# Nanobody variants against Coenzyme PQQ synthesis protein D

A helix-borne phenylalanine marks this site on Coenzyme PQQ synthesis protein D from Bacillota, part of a hydrophobic patch beside a strand and several charged residues.

Target sequence: MKIKDGFLLKEIEGDCVVIPVGENLVDFNSMIVLNKTGMFLWKELGEDKSEEQLIEAVVNEYEDVDEETARRDVEEFVKILREKDLVV

Starting nanobody: QLQLVESGGGLVQAGGSMRLSCAASRNVALYWMGWHRQAPGKQRELVAKIGPLLMEYADSVKGRFTISRDNTKNTVYLQMNSLKVEDTAVYYCAAREDYNSDDYWGQGTQVTVSS

The predicted pose of the binder on its target:
């Protein structure tokens, strides 16, 4: 999976707002704000990645996060991205 | 059993601000927490939700409302600024352990915005 084209991140005080541009302005009717870890995963999905690759990326980047917590968080993150039609 | 207790509601004039609180009876740091509202004769709608990695806001409240949490107090907050009459509703706190779980709900707190 990979983030669709036409979304920008704007950083605000360590968080990021997802901003639709172009064709996505028509159908995107929510505001999504990512924390630092959410922004990390969003940037990882700038290239095609599996859920397992995202889980591995979290545990490698954040030493205080175990695999069970990372798996739970990534699965929830991916489900939200798919629900909002943000990935291909 | 997780219990959720809302507070902070009441009467406020349009253009004013109000902060709602929702205290959880146990650790909810890994939960999805959120606020929904229901105006008379309307369906309950999502206002904002906060998870481990992201926050989501309904388009109708973006830029005016902010969801936050304090995990040391097991409490989630809704800061409501620039209130409008159409924000008048009962506001419900909700919590969910994961995406596939059923929601836990609070009893609701009334917010009334007068012109």
């Amino acid at each position: 999976m990979k983030i669709k084209d036409g979304f920008l991140l704007k950083e605000i005080e360590g968080d990021c707002v997802v901003i639709p541009v172009g064709e996505n302005l028509v159908d995107f009717n929510s505001m999504i704000v990512l924390n630092k870890t959410g922004m990390f995963l969003w940037k990882e999905l700038g290239e095609d990645k599996s859920e397992e690759q995202l889980i591995e990326a979290v545990v490698n980047e954040y030493e205080d996060v175990d695999e069970e917590t990372a798996r739970r968080d990534v699965e929830e993150f991916v489900k939200i991205l798919r629900e909002k039609d943000l990935v291909v | 059993q997780l219990q959720l207790v809302e507070s902070g509601g009441g009467l406020v004039q349009a253009g004013g601000s109000m902060r709602l609180s929702c205290a959880a009876s146990r650790n909810v740091a890994l939960y999805w927490m959120g606020w929904h509202r229901q105006a008379p004769g309307k369906q309950r709608e999502l206002v904002a939700k906060i998870g481990p990695l992201l926050m989501e806001y309904a388009d109708s409240v973006k830029g005016r409302f902010t969801i936050s949490r304090d995990n040391t107090k097991n409490t989630v907050y809704l800061q409501m600024n620039s209130l409008k009459v159409e924000d008048t509703a009962v506001y419900y706190c909700a919590a969910r352990e994961d995406y596939n779980s059923d929601d836990y709900w609070g009893q609701g707190t009334q917010v009334t915005v007068s012109s």

Every structure and outcome here is computed, and none comes from an experiment. Numbering runs sequentially along each chain, not by an antibody scheme. Each trial makes replacements in the incumbent, the best binder so far.

## 1. Leu54 to Tyr, Glu56 to Gln

In CDR2, Leu54 rests against target Ile32, Leu34, Phe77 and Ile80, while Glu56 bonds to target Ser30 and Lys84. The variant ranks lower than the start. It has no reliable pose, so a poor fit for tyrosine's hydroxyl in the hydrophobic patch is only conjecture.

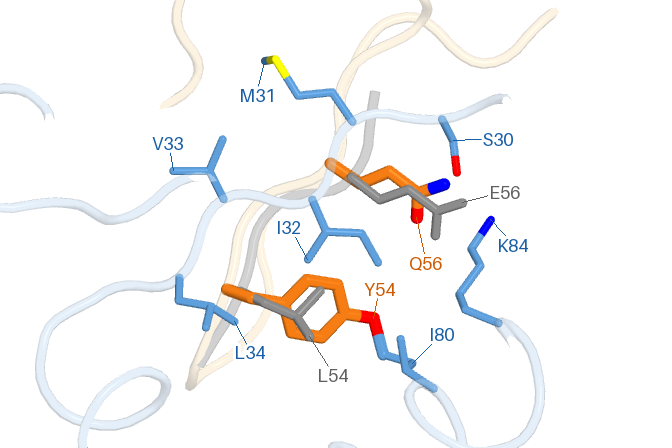
Leu54 to Tyr and Glu56 to Gln (old side chains gray, new orange) near target Ser30, Ile32, Ile80 and Lys84 (blue). In every panel, a dashed line is a polar contact in that particular model; the text follows the consensus of the predictions, so the two can differ.

## 2. Tyr57 to Pro, Asp98 to Glu

Tyr57 in CDR2 pairs backbones with target Met31 and covers Met31 and Val33; Asp98 in CDR3 lies near target Glu76. Predicted affinity is lower. The complex is uncertain, but proline lacks an amide hydrogen and could disrupt strand pairing.

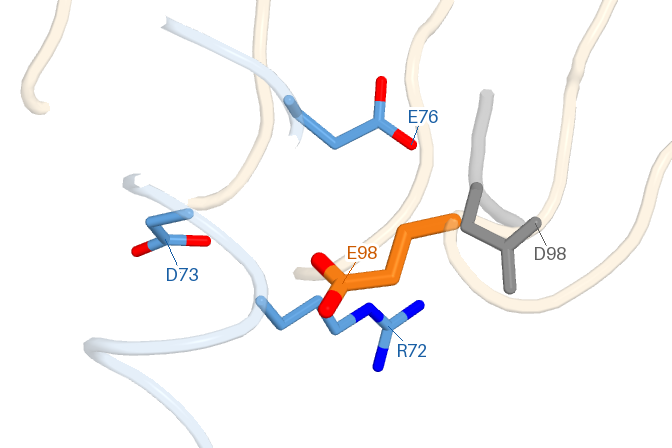
Asp98 to Glu, overlaid on the earlier pose, near target Arg72, Asp73 and Glu76.

## 3. Leu53 to Asn, Asn100 to Lys

Leu53 pairs backbones with target Asn35 and contacts Thr37, Asp73 and Phe77; Asn100 grazes target Lys79. The predicted effect is about neutral, and the incumbent stays. Asn53 keeps the pairing and hydrogen-bonds to Thr37, perhaps offsetting lost packing. Lys100 finds no lasting partner.

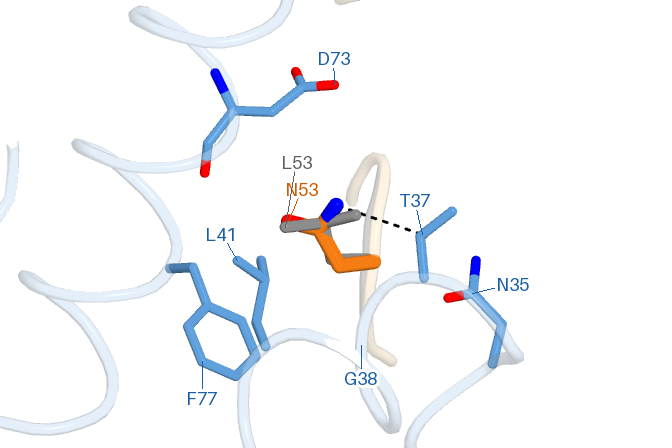
Leu53 to Asn beside target Asn35, Thr37 and Phe77.

## 4. Tyr57 to Arg, Asn100 to Phe

Tyr57 lies over target Met31 and Val33, and Asn100 just reaches target Lys79. By the model, this variant is less likely to bind. No dependable pose emerges; charged arginine may suit that nonpolar surface poorly.

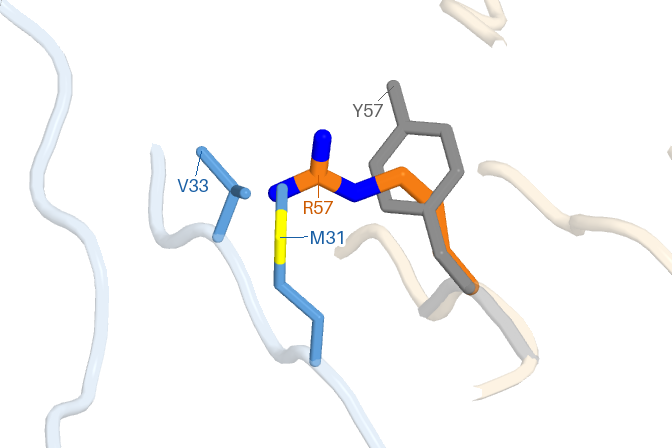
Tyr57 to Arg, overlaid on the earlier pose, with target Met31 and Val33.

## 5. Leu30 to Asp, Pro52 to Lys

Leu30 in CDR1 leans on target Arg72, and the Pro52 backbone hydrogen-bonds to target Asn35. The pair ranks higher and is carried forward. Asp30 forms a salt bridge with Arg72, and Lys52 another with target Asp73. These plausibly outweigh Lys52's closeness to Arg72 and the loss of binder Glu97's backbone bond to that arginine.

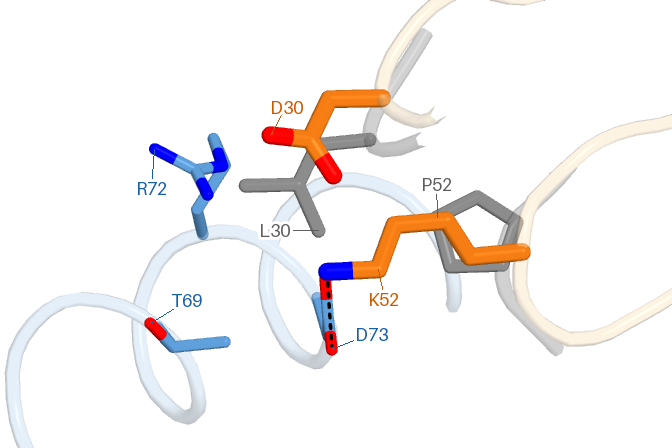
Pro52 to Lys and Leu30 to Asp with target Thr69, Arg72 and Asp73.

## 6. Asp102 to Glu, Asp103 to Pro

Neither CDR3 aspartate touches the target consistently. Predicted affinity is much higher, making this the incumbent. The new residues also lack steady contacts, but binder Asn100 gains a hydrogen bond to target Glu83 and binder Trp32 settles against target Glu76, while binder Tyr99 leaves target Lys79. Proline may stiffen the loop favorably, though neither replacement is tested alone.

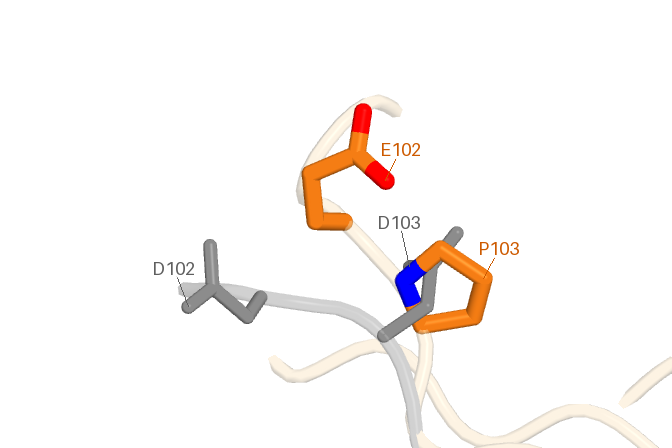
Asp102 to Glu and Asp103 to Pro, with the old binder overlaid on the new pose.

## 7. Leu53 to Phe, Leu54 to Thr

Both leucines touch target Phe77, with Leu54 spanning the hydrophobic patch. The variant ranks far lower. Phe53 keeps leucine's contacts and adds target Gly38, but Thr54 only skims the patch, suggesting that it is too small and polar.

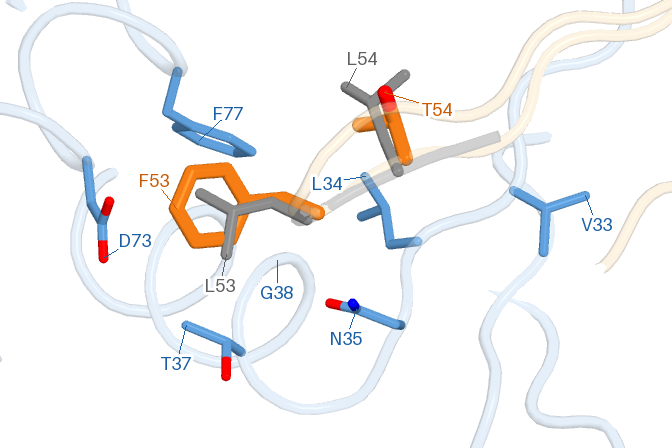
Leu53 to Phe and Leu54 to Thr near target Leu34, Gly38 and Phe77.

## 8. Leu53 to Pro, Asn100 to Arg

Leu53 sits against target Thr37, Asp73 and Phe77; Asn100 bonds to target Glu83. The predicted effect is strongly negative. Binder Arg100 and Arg96 gain salt bridges to target Glu75 and Glu76, but binder Lys52 loses its bridge to Asp73 and Trp32 its hydrogen bond to Glu76. Proline may distort CDR2.

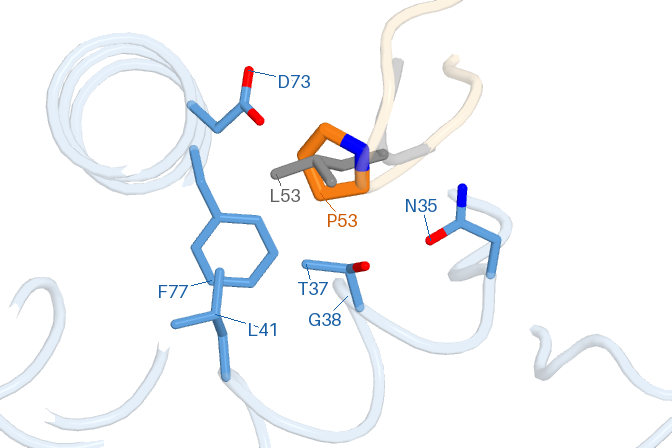
Leu53 to Pro among target Asn35, Thr37, Asp73 and Phe77.

## 9. Leu53 to Phe, Tyr99 to Phe

Leu53 meets target Thr37, Asp73 and Phe77, and Tyr99 touches target Ile80. Predicted affinity is lower. Phe53 also reaches target Leu41 and Glu76, and Phe99 adds target Lys79, yet binder Leu54 parts from Phe77. The larger ring at 53 may displace its neighbor.

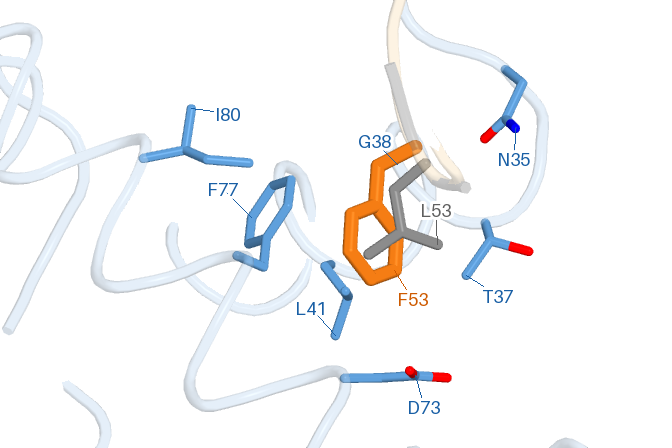
Leu53 to Phe with target Thr37, Leu41, Asp73 and Phe77.

## 10. Lys52 to Pro, Glu56 to Leu

Lys52 and Glu56 form salt bridges with target Asp73 and Lys84, respectively. The model finds this variant much less likely to bind. Leu56 touches target Ile32, but both bridges vanish, along with binder Asn100's bond to Glu83. Together these losses probably explain the drop.

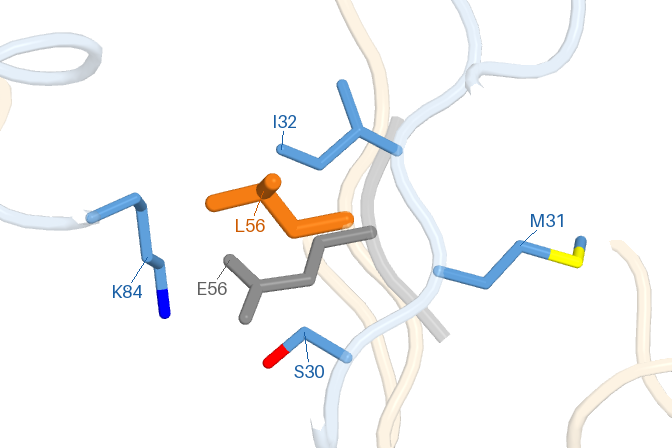
Glu56 to Leu beside target Ser30, Ile32 and Lys84.

## 11. Lys52 to Phe, Tyr57 to Met

Lys52 pairs with target Asp73, while Tyr57 covers target Met31 and Val33. The design ranks far lower. It cannot be placed reliably; removing both a charge pair and a flat packing surface is a possible cause.

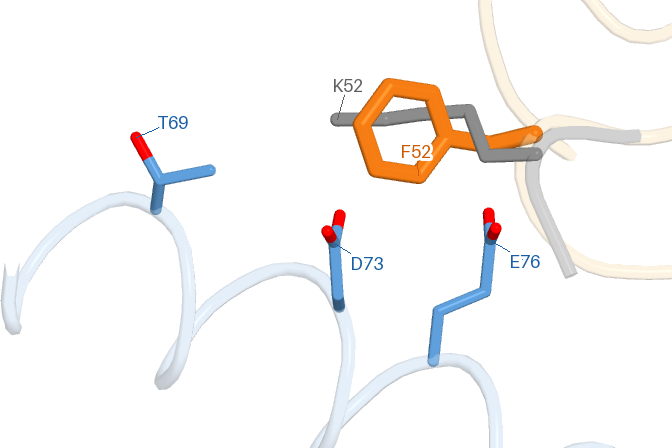
Lys52 to Phe, overlaid on the earlier pose, near target Thr69, Asp73 and Glu76.

## 12. Leu54 to Tyr, Tyr57 to Ala

Leu54 occupies the hydrophobic patch, and Tyr57 lies along the target strand. Predicted affinity is much lower. Tyr54 misses target Leu34 and Phe77, and Ala57 keeps only the backbone bond to target Met31. Strand pairing apparently needs side-chain packing to support it.

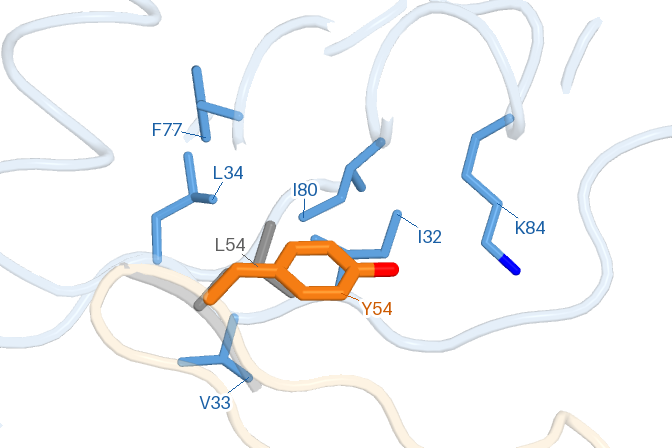
Leu54 to Tyr with target Ile32, Leu34, Phe77 and Ile80.

## 13. Met55 to Ile, Tyr57 to Trp

Met55 and Tyr57 pair backbones with the target strand, and both side chains touch its Val33. The predicted effect is large and negative. Ile55 loses that side-chain contact, while Trp57 retains tyrosine's partners. So modest a change hardly explains the drop.

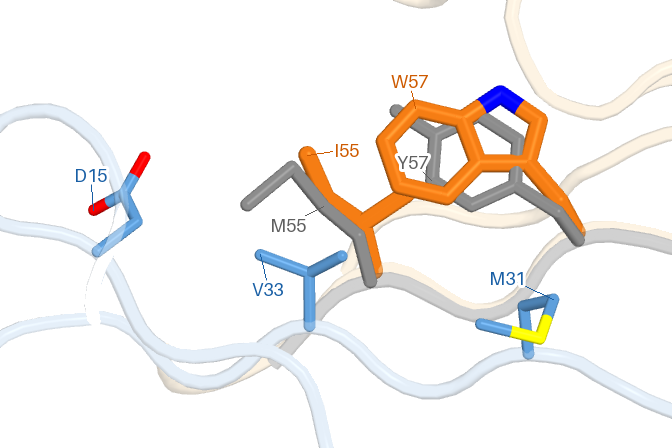
Tyr57 to Trp and Met55 to Ile near target Asp15, Met31 and Val33.

## 14. Leu54 to Trp, Asp98 to Tyr

Leu54 covers the hydrophobic patch; Asp98 sits near the like-charged target Glu76. The variant ranks about level and is not kept. Trp54 holds the patch and extends to target Leu81 and Lys84, while Tyr98 brushes Glu76. Binder Glu56 loses target Ser30, possibly cancelling any gain.

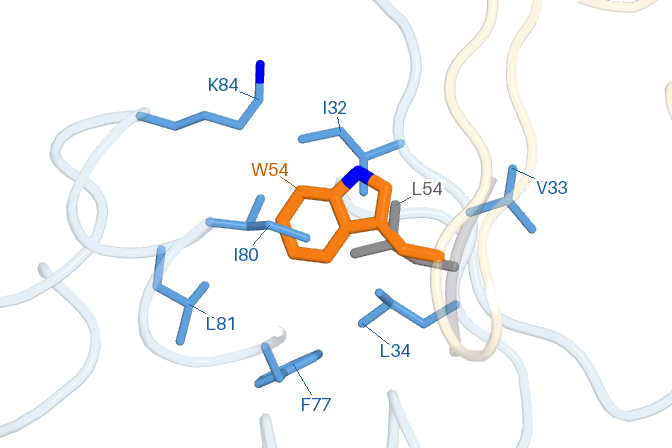
Leu54 to Trp among target Leu34, Phe77, Leu81 and Lys84.

## 15. Trp32 to Met, Tyr57 to Asn

Trp32 in CDR1 hydrogen-bonds to target Glu76 and rests on Ile80; Tyr57 covers target Met31 and Val33. Binding is far less likely, by the model. No trustworthy pose results, perhaps because aromatic support disappears from helix and strand at once.

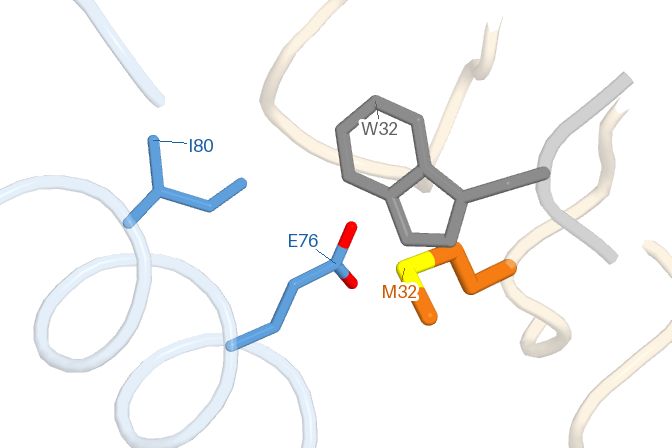
Trp32 to Met beside target Glu76 and Ile80.

## 16. Leu54 to Ile, Tyr57 to Arg

Leu54 links target Ile32 and Leu34 with Phe77 and Ile80, and Tyr57 contacts target Met31 and Val33. This pair ranks much lower. Ile54 retains only Phe77 and Ile80, and Arg57 loses Val33, so thinner packing along the strand is the likely cost.

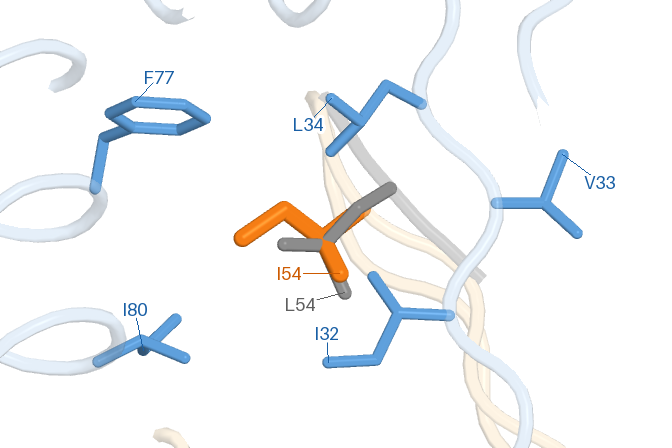
Leu54 to Ile with target Ile32, Leu34, Phe77 and Ile80.

## 17. Glu56 to Ile, Arg96 to Glu

Glu56 bonds to target Ser30 and Lys84, whereas Arg96 in CDR3 has no stable target contact. The predicted effect is positive, and the variant becomes the incumbent. Ile56 makes only glancing contacts and Glu96 no steady ones, but binder Tyr99 now presses on target Glu76 and Glu83, hydrogen-bonding to the latter. Either replacement might help indirectly by reseating CDR3.

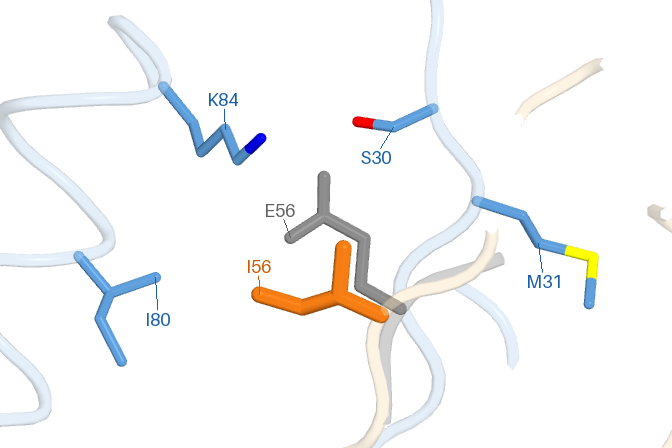
Glu56 to Ile near target Ser30, Met31, Ile80 and Lys84.

## 18. Met55 to Arg, Tyr99 to Glu

Met55 lies on target Val33, and Tyr99 engages target Glu76, Ile80 and Glu83. Predicted affinity is lower. Arg55 and Glu99 form salt bridges with target Asp15 and Lys79, but the ring's packing is gone and binder Asn100 loses Glu83. Repulsion between Glu99 and Glu83 may add to the penalty.

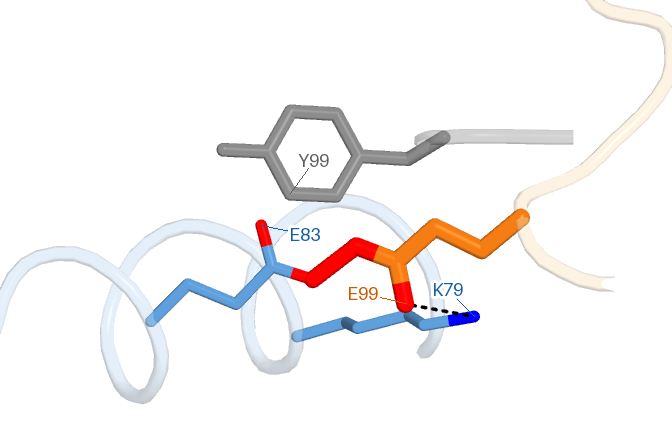
Tyr99 to Glu, with the old binder overlaid on the new pose, near target Lys79 and Glu83.

## What the predictions favor

The best design comes from trial 17 and ranks far higher than the start, with a confidently modelled interface. It carries Leu30 to Asp, Pro52 to Lys, Glu56 to Ile, Arg96 to Glu, Asp102 to Glu and Asp103 to Pro.

Final sequence: QLQLVESGGGLVQAGGSMRLSCAASRNVADYWMGWHRQAPGKQRELVAKIGKLLMIYADSVKGRFTISRDNTKNTVYLQMNSLKVEDTAVYYCAAEEDYNSEPYWGQGTQVTVSS

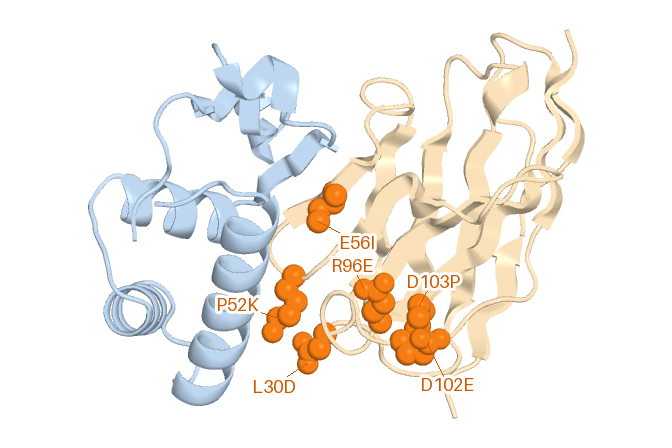
The final complex, with the target pale blue, the binder pale orange and side chains that differ from the start as orange spheres.

Replacements always come in pairs here, so preferences at single positions are inferences. The predictions favor a CDR2 whose backbone pairs with target Met31, Val33 and Asn35, with binder Met55 and Tyr57 covering that strand. Binder position 54 wants a hydrophobic side chain reaching both target Leu34 and Phe77: leucine, or possibly tryptophan. Position 53 suits leucine and appears to tolerate asparagine.

Along the target helix, the predictions favor binder Lys52 opposite Asp73, Trp32 and Tyr99 against Glu76 and Ile80, and hydrogen bonds from Tyr99 and Asn100 to Glu83. Binder Asp30 accompanies a gain, although its salt bridge is not among the final contacts. Glu102 with Pro103 is worth keeping despite making no steady contact.

The changes to avoid are replacing Tyr57, since every such variant ranks lower, putting phenylalanine or proline at 53, and trading established packing for extra salt bridges.